# Side-chain preferences of a minibinder against a Bacillus GyrI-like protein

The starting design was a helical minibinder of 72 residues that lay with its second and third helices against a GyrI-like domain-containing protein from Bacillus. All structures and all differences in binding described here came from computation, not from experiment.

Target sequence: MDIKKIEKCGFTGVGFTQTVTFKEARAKKLHGIIRRLRNRYGEISGIREDRGMWAISNHQGGEGFTFYILMETDGRADTLPEGMISFQVPPQTYAHTWHPRHELPEATYQKAYQWVRDQGYEVNTEAFTHMEFYPMNQDLNEPEFDIYIPVTSEKTH

Starting binder sequence: MSEDKKKIIKKLEEEVNSGKVKTKREVAVLFLKLANELGDDSLAAEVFVLIVVMIFDIENAKELIEFIKKIN

The predicted pose of the binder on its target:
């Protein structure tokens, strides 16, 4: 597993969002919103990257989370397709790795967070908890994707 | 296992054993609430992600606690 620190520029994402409590959380809810963007991204103006979708999760203080599924855009559109939202991803530092299809996602995440600790970085949740890049054609039942864990830009010790 | 995580696990086990917390989703909510109260952002973020990716494959409250214990 290759894990690196990476600096990424910010971008404007356009797509769908849903806030889910842990009592309501179901895989079908998240798969449904992902498929909805997969079916409708052609309506979005100014797409900069059409090979995949950005998935962002933000923790809601113990009650659940907010999930975003977004296309990366140039941010120039005045109007959005019906039912879509705009979300500004800030420039940030991340721990970046690839989650391969044949492994469990939790194993990949455990290794990535251990790497963050071992390198002396701290997790940075100011904007969101984590971000993933889903290939447009990934199998939702056997997912593979890039993982981006926001971290501090400098080592803390 | 961090000291904050040890404290939270101990509390979760007490609440499950007493019957006050019954479901895996209640365990998830309580863990994250306690991590946030301690101000341990790294612990809250890591366990949140693991809960999100695996909660559907975990059967019950006790199984989720045991899974969280295994996370280093």
């Amino acid at each position: 597993m290759d894990i690196k620190k990476i600096e990424k520029c910010g971008f404007t994402g356009v797509g769908f969002t849903q806030t889910v409590t842990f009592k309501e959380a179901r895989a079908k809810k998240l798969h449904g919103i992902i498929r909805r963007l997969r079916n409708r991204y052609g309506e979005i103006s100014g797409i900069r990257e059409d090979r995949g979708m950005w998935a962002i999760s933000n923790h809601q203080g113990g009650e659940g989370f907010t999930f975003y599924i977004l296309m990366e855009t140039d941010g120039r559109a005045d109007t959005l397709p019906e039912g879509m939202i705009s979300f500004q991803v800030p420039p940030q530092t991340y721990a970046h790795t690839w989650h391969p299809r044949h492994e469990l996602p939790e194993a990949t995440y455990q290794k990535a967070y251990q790497w963050v600790r071992d390198q002396g970085y701290e997790v940075n949740t100011e904007a969101f908890t984590h971000m993933e890049f889903y290939p447009m054609n990934q199998d939702l039942n056997e997912p593979e994707f890039d993982i981006y864990i926001p971290v501090t830009s400098e080592k803390t010790h | 296992m961090s000291e904050d995580k040890k404290k939270i696990i101990k509390k979760l086990e007490e609440e499950v054993n007493s019957g006050k917390v019954k479901t895996k989703r209640e365990v998830a909510v309580l863990f994250l609430k306690l991590a946030n109260e301690l101000g341990d952002d790294s612990l809250a973020a890591e366990v949140f992600v693991l809960i999100v990716v695996m909660i559907f494959d975990i059967e019950n409250a006790k199984e989720l606690i045991e899974f969280i214990k295994k996370i280093n």

Helix 3 supplied most of the interface. Its F48 sat among target residues F22, S57, H59, F65 and T129, while its E46, V49, L50, V53 and M54 lined the target helix that carries E106, Y109, Y113 and R117. From helix 2, binder residues R25, V29 and L32 gathered around F22 in a target loop. Each variant was made from, and compared with, the best design up to that point, called the baseline.

## Contacts with the target's loops

With the change D41->K, early in helix 3, the design ranked far higher than the start. Neither side chain did more than graze target T125, so direct contacts did not explain the gain, although the reversal of charge may have mattered. Elsewhere the fit shifted, with binder F48 reaching target H130 and binder I55 meeting target A25 and R26. This variant became the baseline.

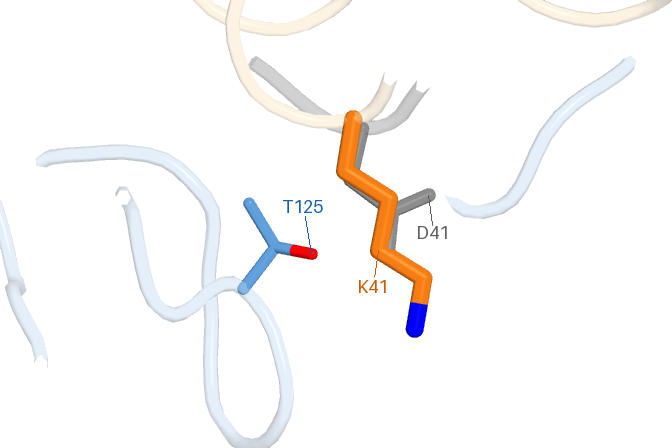
D41->K beside target T125, with the old side chain in gray, the new one in orange and target residues in blue. Each close-up shows one of several predicted models, with close polar atoms joined by dashes; the discussion ignores those that don't recur across predictions.

The helix 2 variant L32->N underperformed the baseline by a wide margin in silico. Leucine had rested against the rings of target F22 and H59, whereas the asparagine variant could not be placed reliably on the target. A polar amide was probably a poor substitute for hydrocarbon against these rings, and L32 was kept.

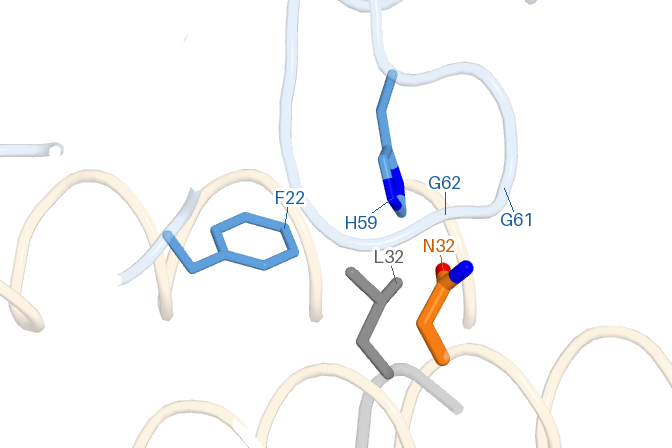
L32->N with target F22, H59, G61 and G62.

F56->E, at the far end of helix 3, ranked much higher. The phenylalanine had leaned on target A27; the glutamate hydrogen-bonded to that residue's backbone and lay against target R26. A carboxylate plausibly suited a site offering a backbone amide and a nearby positive charge. E56 joined K41 in the baseline.

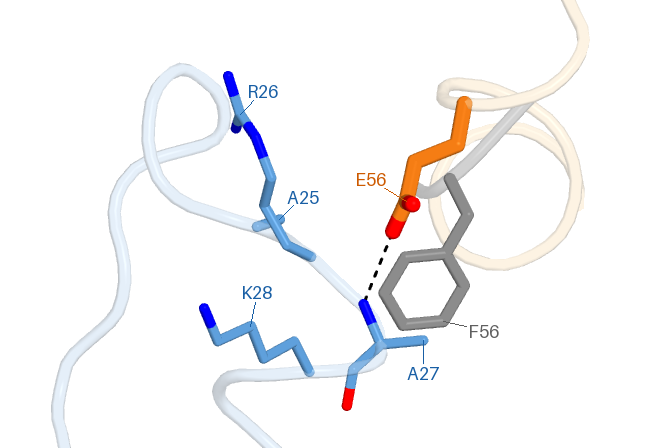
F56->E beside target A25, R26, A27 and K28.

Making the change N36->Y in helix 2 left the ranking about the same. Asparagine had hydrogen-bonded to target H59 and touched G61, while tyrosine bonded to the backbone of target Q60 and touched Q60 and G61. One set of loop contacts seemed to have been traded for another of similar worth, and the change was not adopted.

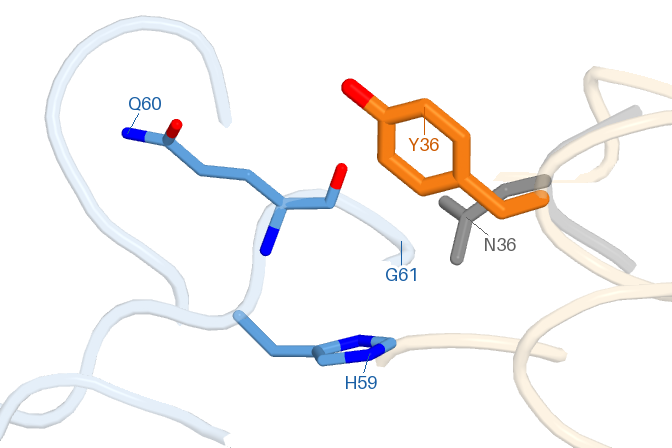
N36->Y next to target H59, Q60 and G61.

## The target helix and the margins of the site

E46->A, in the middle of helix 3, ranked far lower than the baseline. The glutamate had lain across target Y113 and formed a salt bridge with target R117. No dependable pose emerged with alanine, which presumably lacked both the reach and the polarity to serve these two partners.

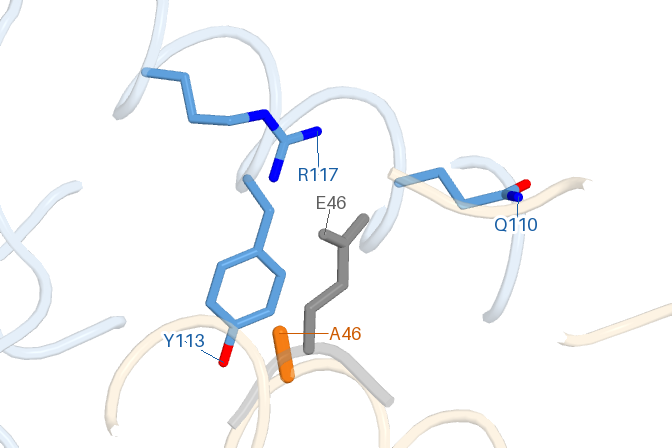
E46->A, laid onto the earlier design's pose, with target Q110, Y113 and R117.

The double change R25->I/A45->L, spanning helices 2 and 3, strongly underperformed in silico. In the baseline, binder R25 hydrogen-bonded to the backbone of target F22 and A25, and binder A45 sat against target Y113. The variant's placement was too uncertain to read new contacts from, and this comparison alone could not assign the loss to either change.

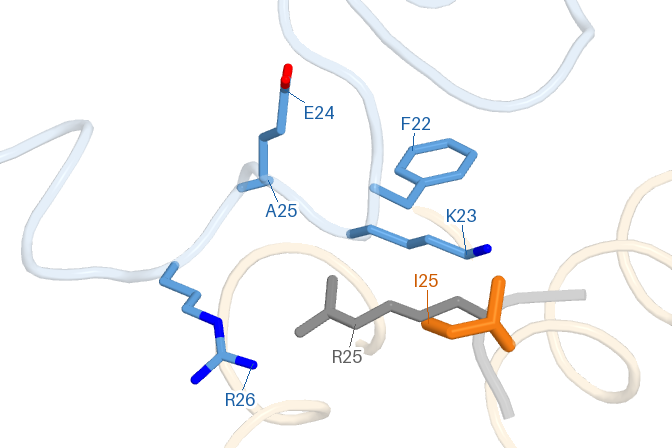
R25->I beside target residues F22 through R26.

The variant E46->F ranked lower. Its ring kept contact with target Y113 and added Q110, but the salt bridge to target R117 was gone. The backbone of binder N72 picked up a hydrogen bond to that arginine, yet neither this nor the added packing appeared to replace a polar side chain at position 46.

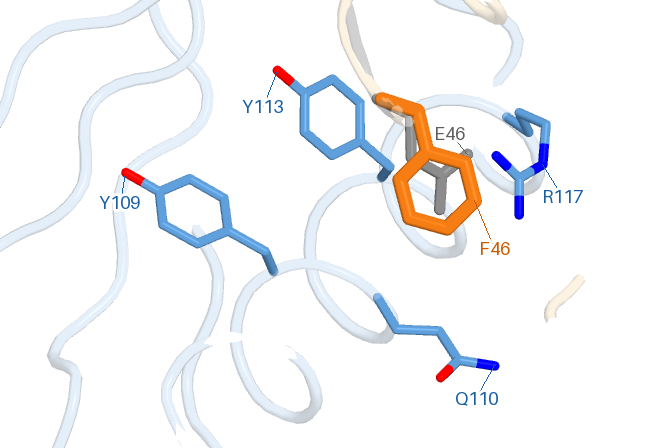
E46->F among target Y109, Q110, Y113 and R117.

Combining changes in helix 3 and at the C-terminus, K41->Y/N72->E ranked far below the baseline. Both original residues were peripheral, with binder K41 just brushing target V123 and T125, and binder N72 skimming target Q114 and R117. The variant yielded no trustworthy pose. The pair made the binder more negative, but such slight contacts did not explain the fall or show which change caused it.

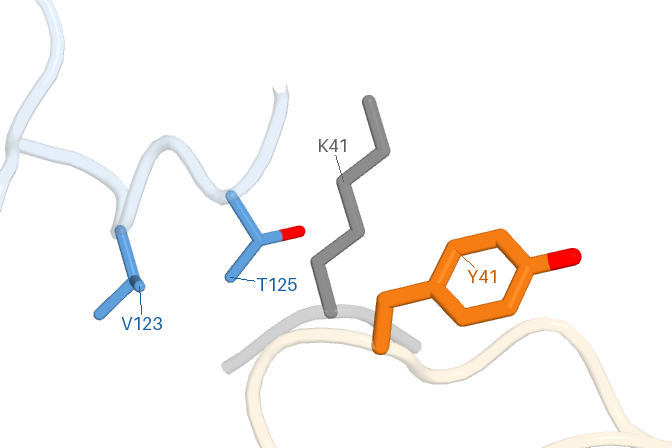
K41->Y near target V123 and T125.

On its own, N72->S performed on a par with the baseline in silico. Like asparagine, serine made only glancing contact with target Q114 and R117, and it also brushed Q110. The terminal side chain seemed to contribute little, and the baseline still carried only D41->K and F56->E.

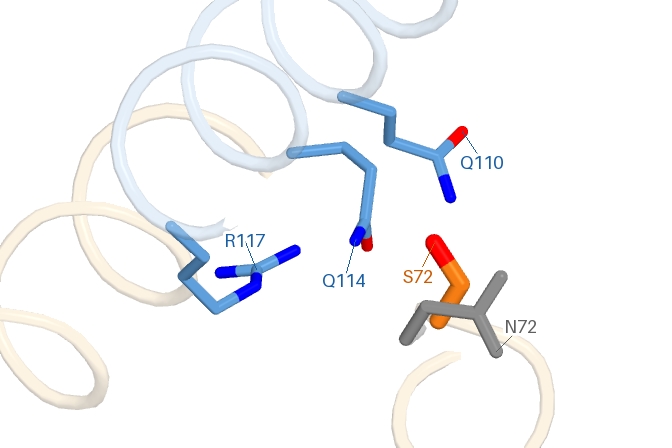
N72->S with target Q110, Q114 and R117.

## The aromatic pocket and its flanks

N36->L/F48->Q ranked far lower. Binder F48 had filled a pocket formed by target F22, S57, H59, F65, T129 and H130, with binder N36 hydrogen-bonding to H59 nearby. The variant could not be positioned with confidence. Because position 36 had tolerated tyrosine, loss of the ring from the pocket was the likelier cause, though neither change was tested alone.

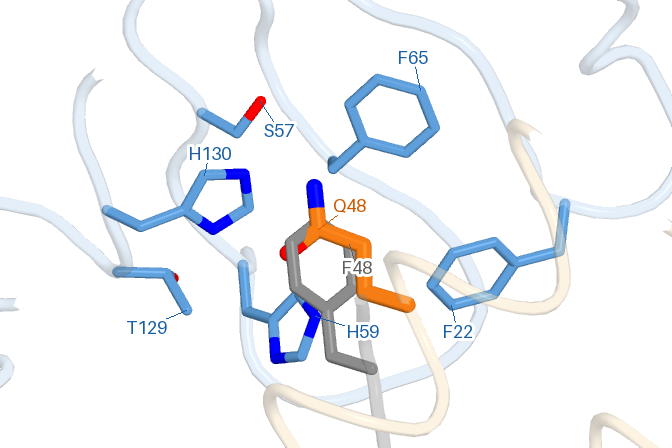
F48->Q amid target F22, S57, H59, F65, T129 and H130.

F48->Y, which added a single hydroxyl, underperformed heavily in silico. The tyrosine stayed in the pocket and hydrogen-bonded to target S57, but lost contact with target H130. Binder N36 also lost its hydrogen bond to target H59, and binder S42 and A45 came away from target V123 and Y113, respectively. Making room for the hydroxyl apparently disturbed the seating of the binder, at a cost greater than the new bond repaid.

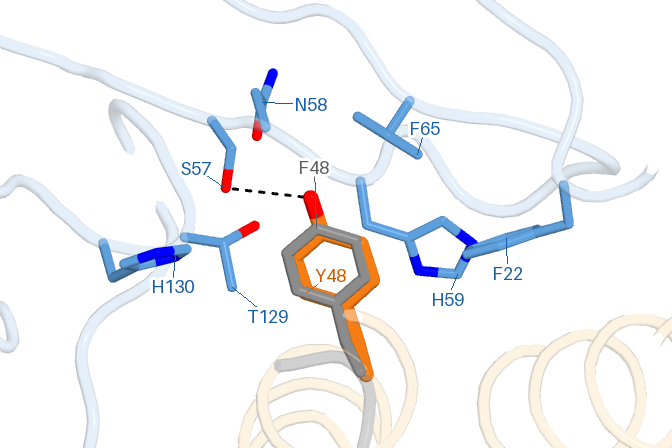
F48->Y surrounded by target residues including F22, S57, H59, F65 and H130.

The pair R25->E/V53->I, in helices 2 and 3, outperformed the baseline in silico. Binder R25 had held a positive charge close to target R26. Glutamate gave up the arginine's backbone hydrogen bonds but formed a salt bridge with R26 and still rested on target F22 and K23. At position 53, valine had touched only target E106 in the baseline, whereas the larger isoleucine also reached P105 and Y109. Better charge pairing, fuller packing or both could have been responsible, and the two changes were carried forward together.

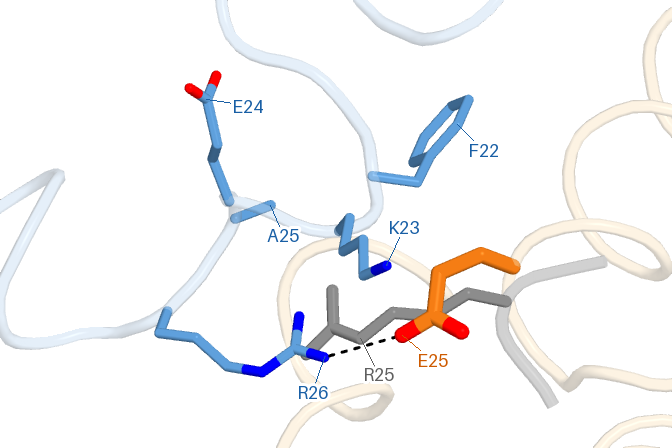
R25->E alongside target F22, K23, E24, A25 and R26.

## Around target Y113 and R117

N36->R/E46->Q ranked about level with the new baseline. Binder N36, by now only loosely touching the target, gave way to an arginine that bonded to the backbone of target H59 and Q60. Glutamine at 46 stayed on target Y113 and replaced the salt bridge to R117 with a hydrogen bond. This suggested that a neutral polar partner could satisfy R117, although a gain at 36 might have masked a loss at 46. Neither change was retained.

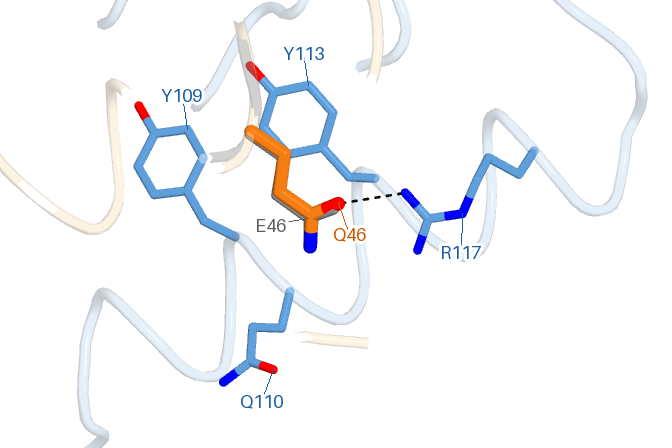
E46->Q facing target Y109, Q110, Y113 and R117.

As a single change, A45->L ranked far lower. Alanine had touched only target Y113, while leucine extended to V123, T125 and T129 as well. At the same time, binder F48 lost contact with target S57 and H130, as though the added bulk had eased the ring out of position. This change could therefore have been enough to account for the earlier result with R25->I/A45->L.

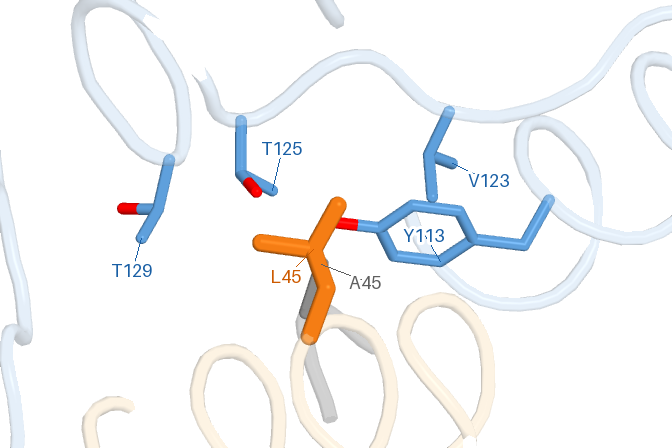
A45->L with target Y113, V123, T125 and T129.

At the same position, A45->E underperformed in silico, though less severely. Glutamate reached the same target residues as leucine, and binder F48 lost target H130 while keeping S57. Both larger side chains thus gained contacts of their own as the pocket contacts thinned, which implied that alanine was useful for being small.

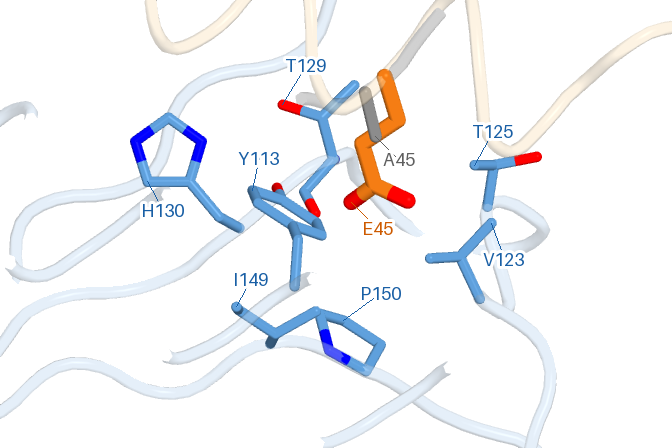
A45->E among target residues including Y113, V123, T125, T129 and H130.

A much lower ranking followed E46->V. Valine still touched target Y113 but offered nothing to R117, and farther away binder A28 lost target F22 and binder E56 lost its bond to the backbone of target A27. Across the variants at 46, length and polarity both seemed to count: the short alanine and valine fared worst, phenylalanine was intermediate, and glutamine held level in its paired variant.

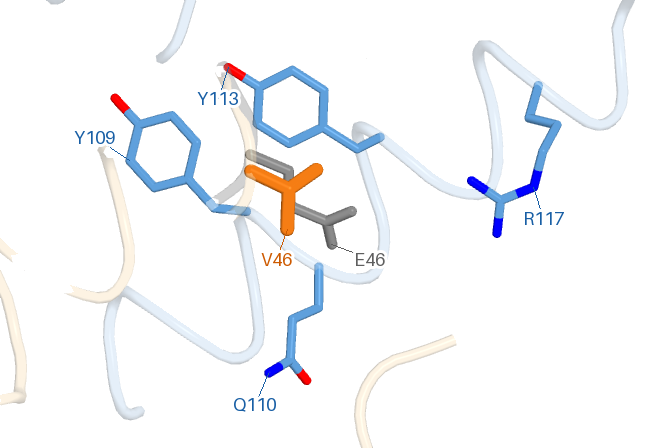
E46->V opposite target Y109, Q110, Y113 and R117.

## Beside target E106 and R26

M54->R in helix 3 made no appreciable difference to the ranking. Methionine had lain against target E106, and arginine preserved that contact while adding a salt bridge. Ion pairs at a protein surface often barely repay the cost of shedding water, which may have been the case here. M54 remained in the baseline.

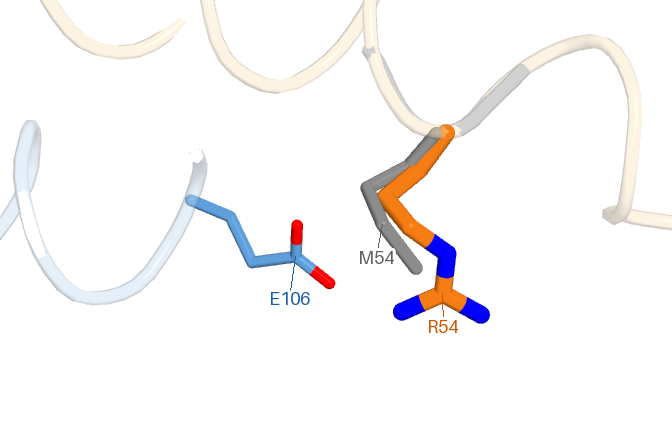
M54->R next to target E106.

The helix 2 variant E25->F roughly matched the baseline in silico and was not adopted. Phenylalanine kept the contacts with target F22 and K23 but lacked the salt bridge to R26, and binder K24 no longer sat close to that like-charged arginine. The bridge therefore appeared dispensable. The earlier gain from R25->E/V53->I may have owed more to removing the binder's arginine, or to the isoleucine.

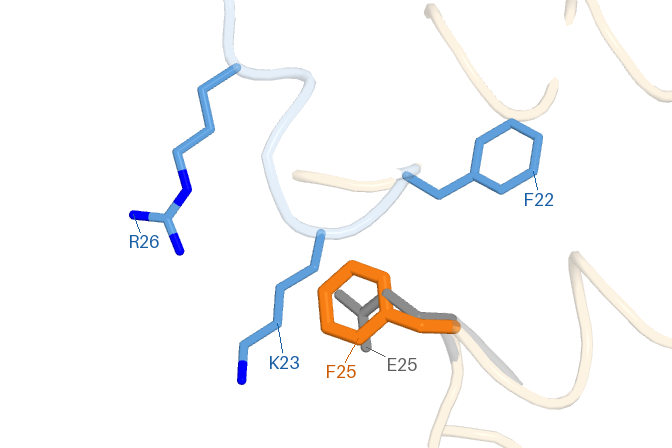
E25->F with target F22, K23 and R26.

## What the target wanted from a binder

The best design overall was D41->K/F56->E/R25->E/V53->I. It ranked far higher than the start, and its interface was predicted with confidence.

Final binder sequence: MSEDKKKIIKKLEEEVNSGKVKTKEEVAVLFLKLANELGDKSLAAEVFVLIVIMIEDIENAKELIEFIKKIN

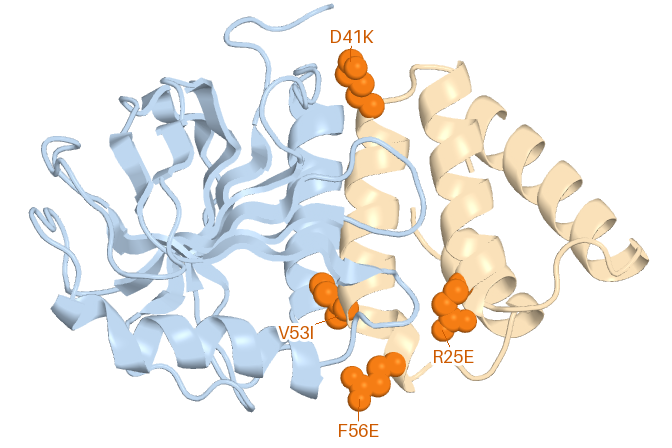
The whole final complex, with the target in pale blue, the binder in pale orange and side chains that differ from the start as orange spheres.

The predictions favored an interface built on phenylalanine at binder position 48, seated in the pocket between target F22, H59, F65 and H130, with a hydrophobic leucine at 32 covering F22 and H59. Next to this core they favored a small residue at 45 and a long polar one at 46, such as glutamate, able to lie on target Y113 and reach R117.

Toward the edges, the preferred binder residues were lysine over aspartate at 41 and glutamate at 56, facing target R26 and the backbone of A27. Isoleucine at 53 was favored in combination with glutamate or phenylalanine at 25. Binder positions 36, 54 and 72 accepted the single changes tried there without benefit.

The changes to avoid, for predicted binding, were a small polar residue at 32, a hydroxyl on the ring at 48, added bulk at 45 and a nonpolar side chain at 46. Extra contacts were no guarantee of a higher rank, least of all when they came at the expense of the fit in the aromatic pocket.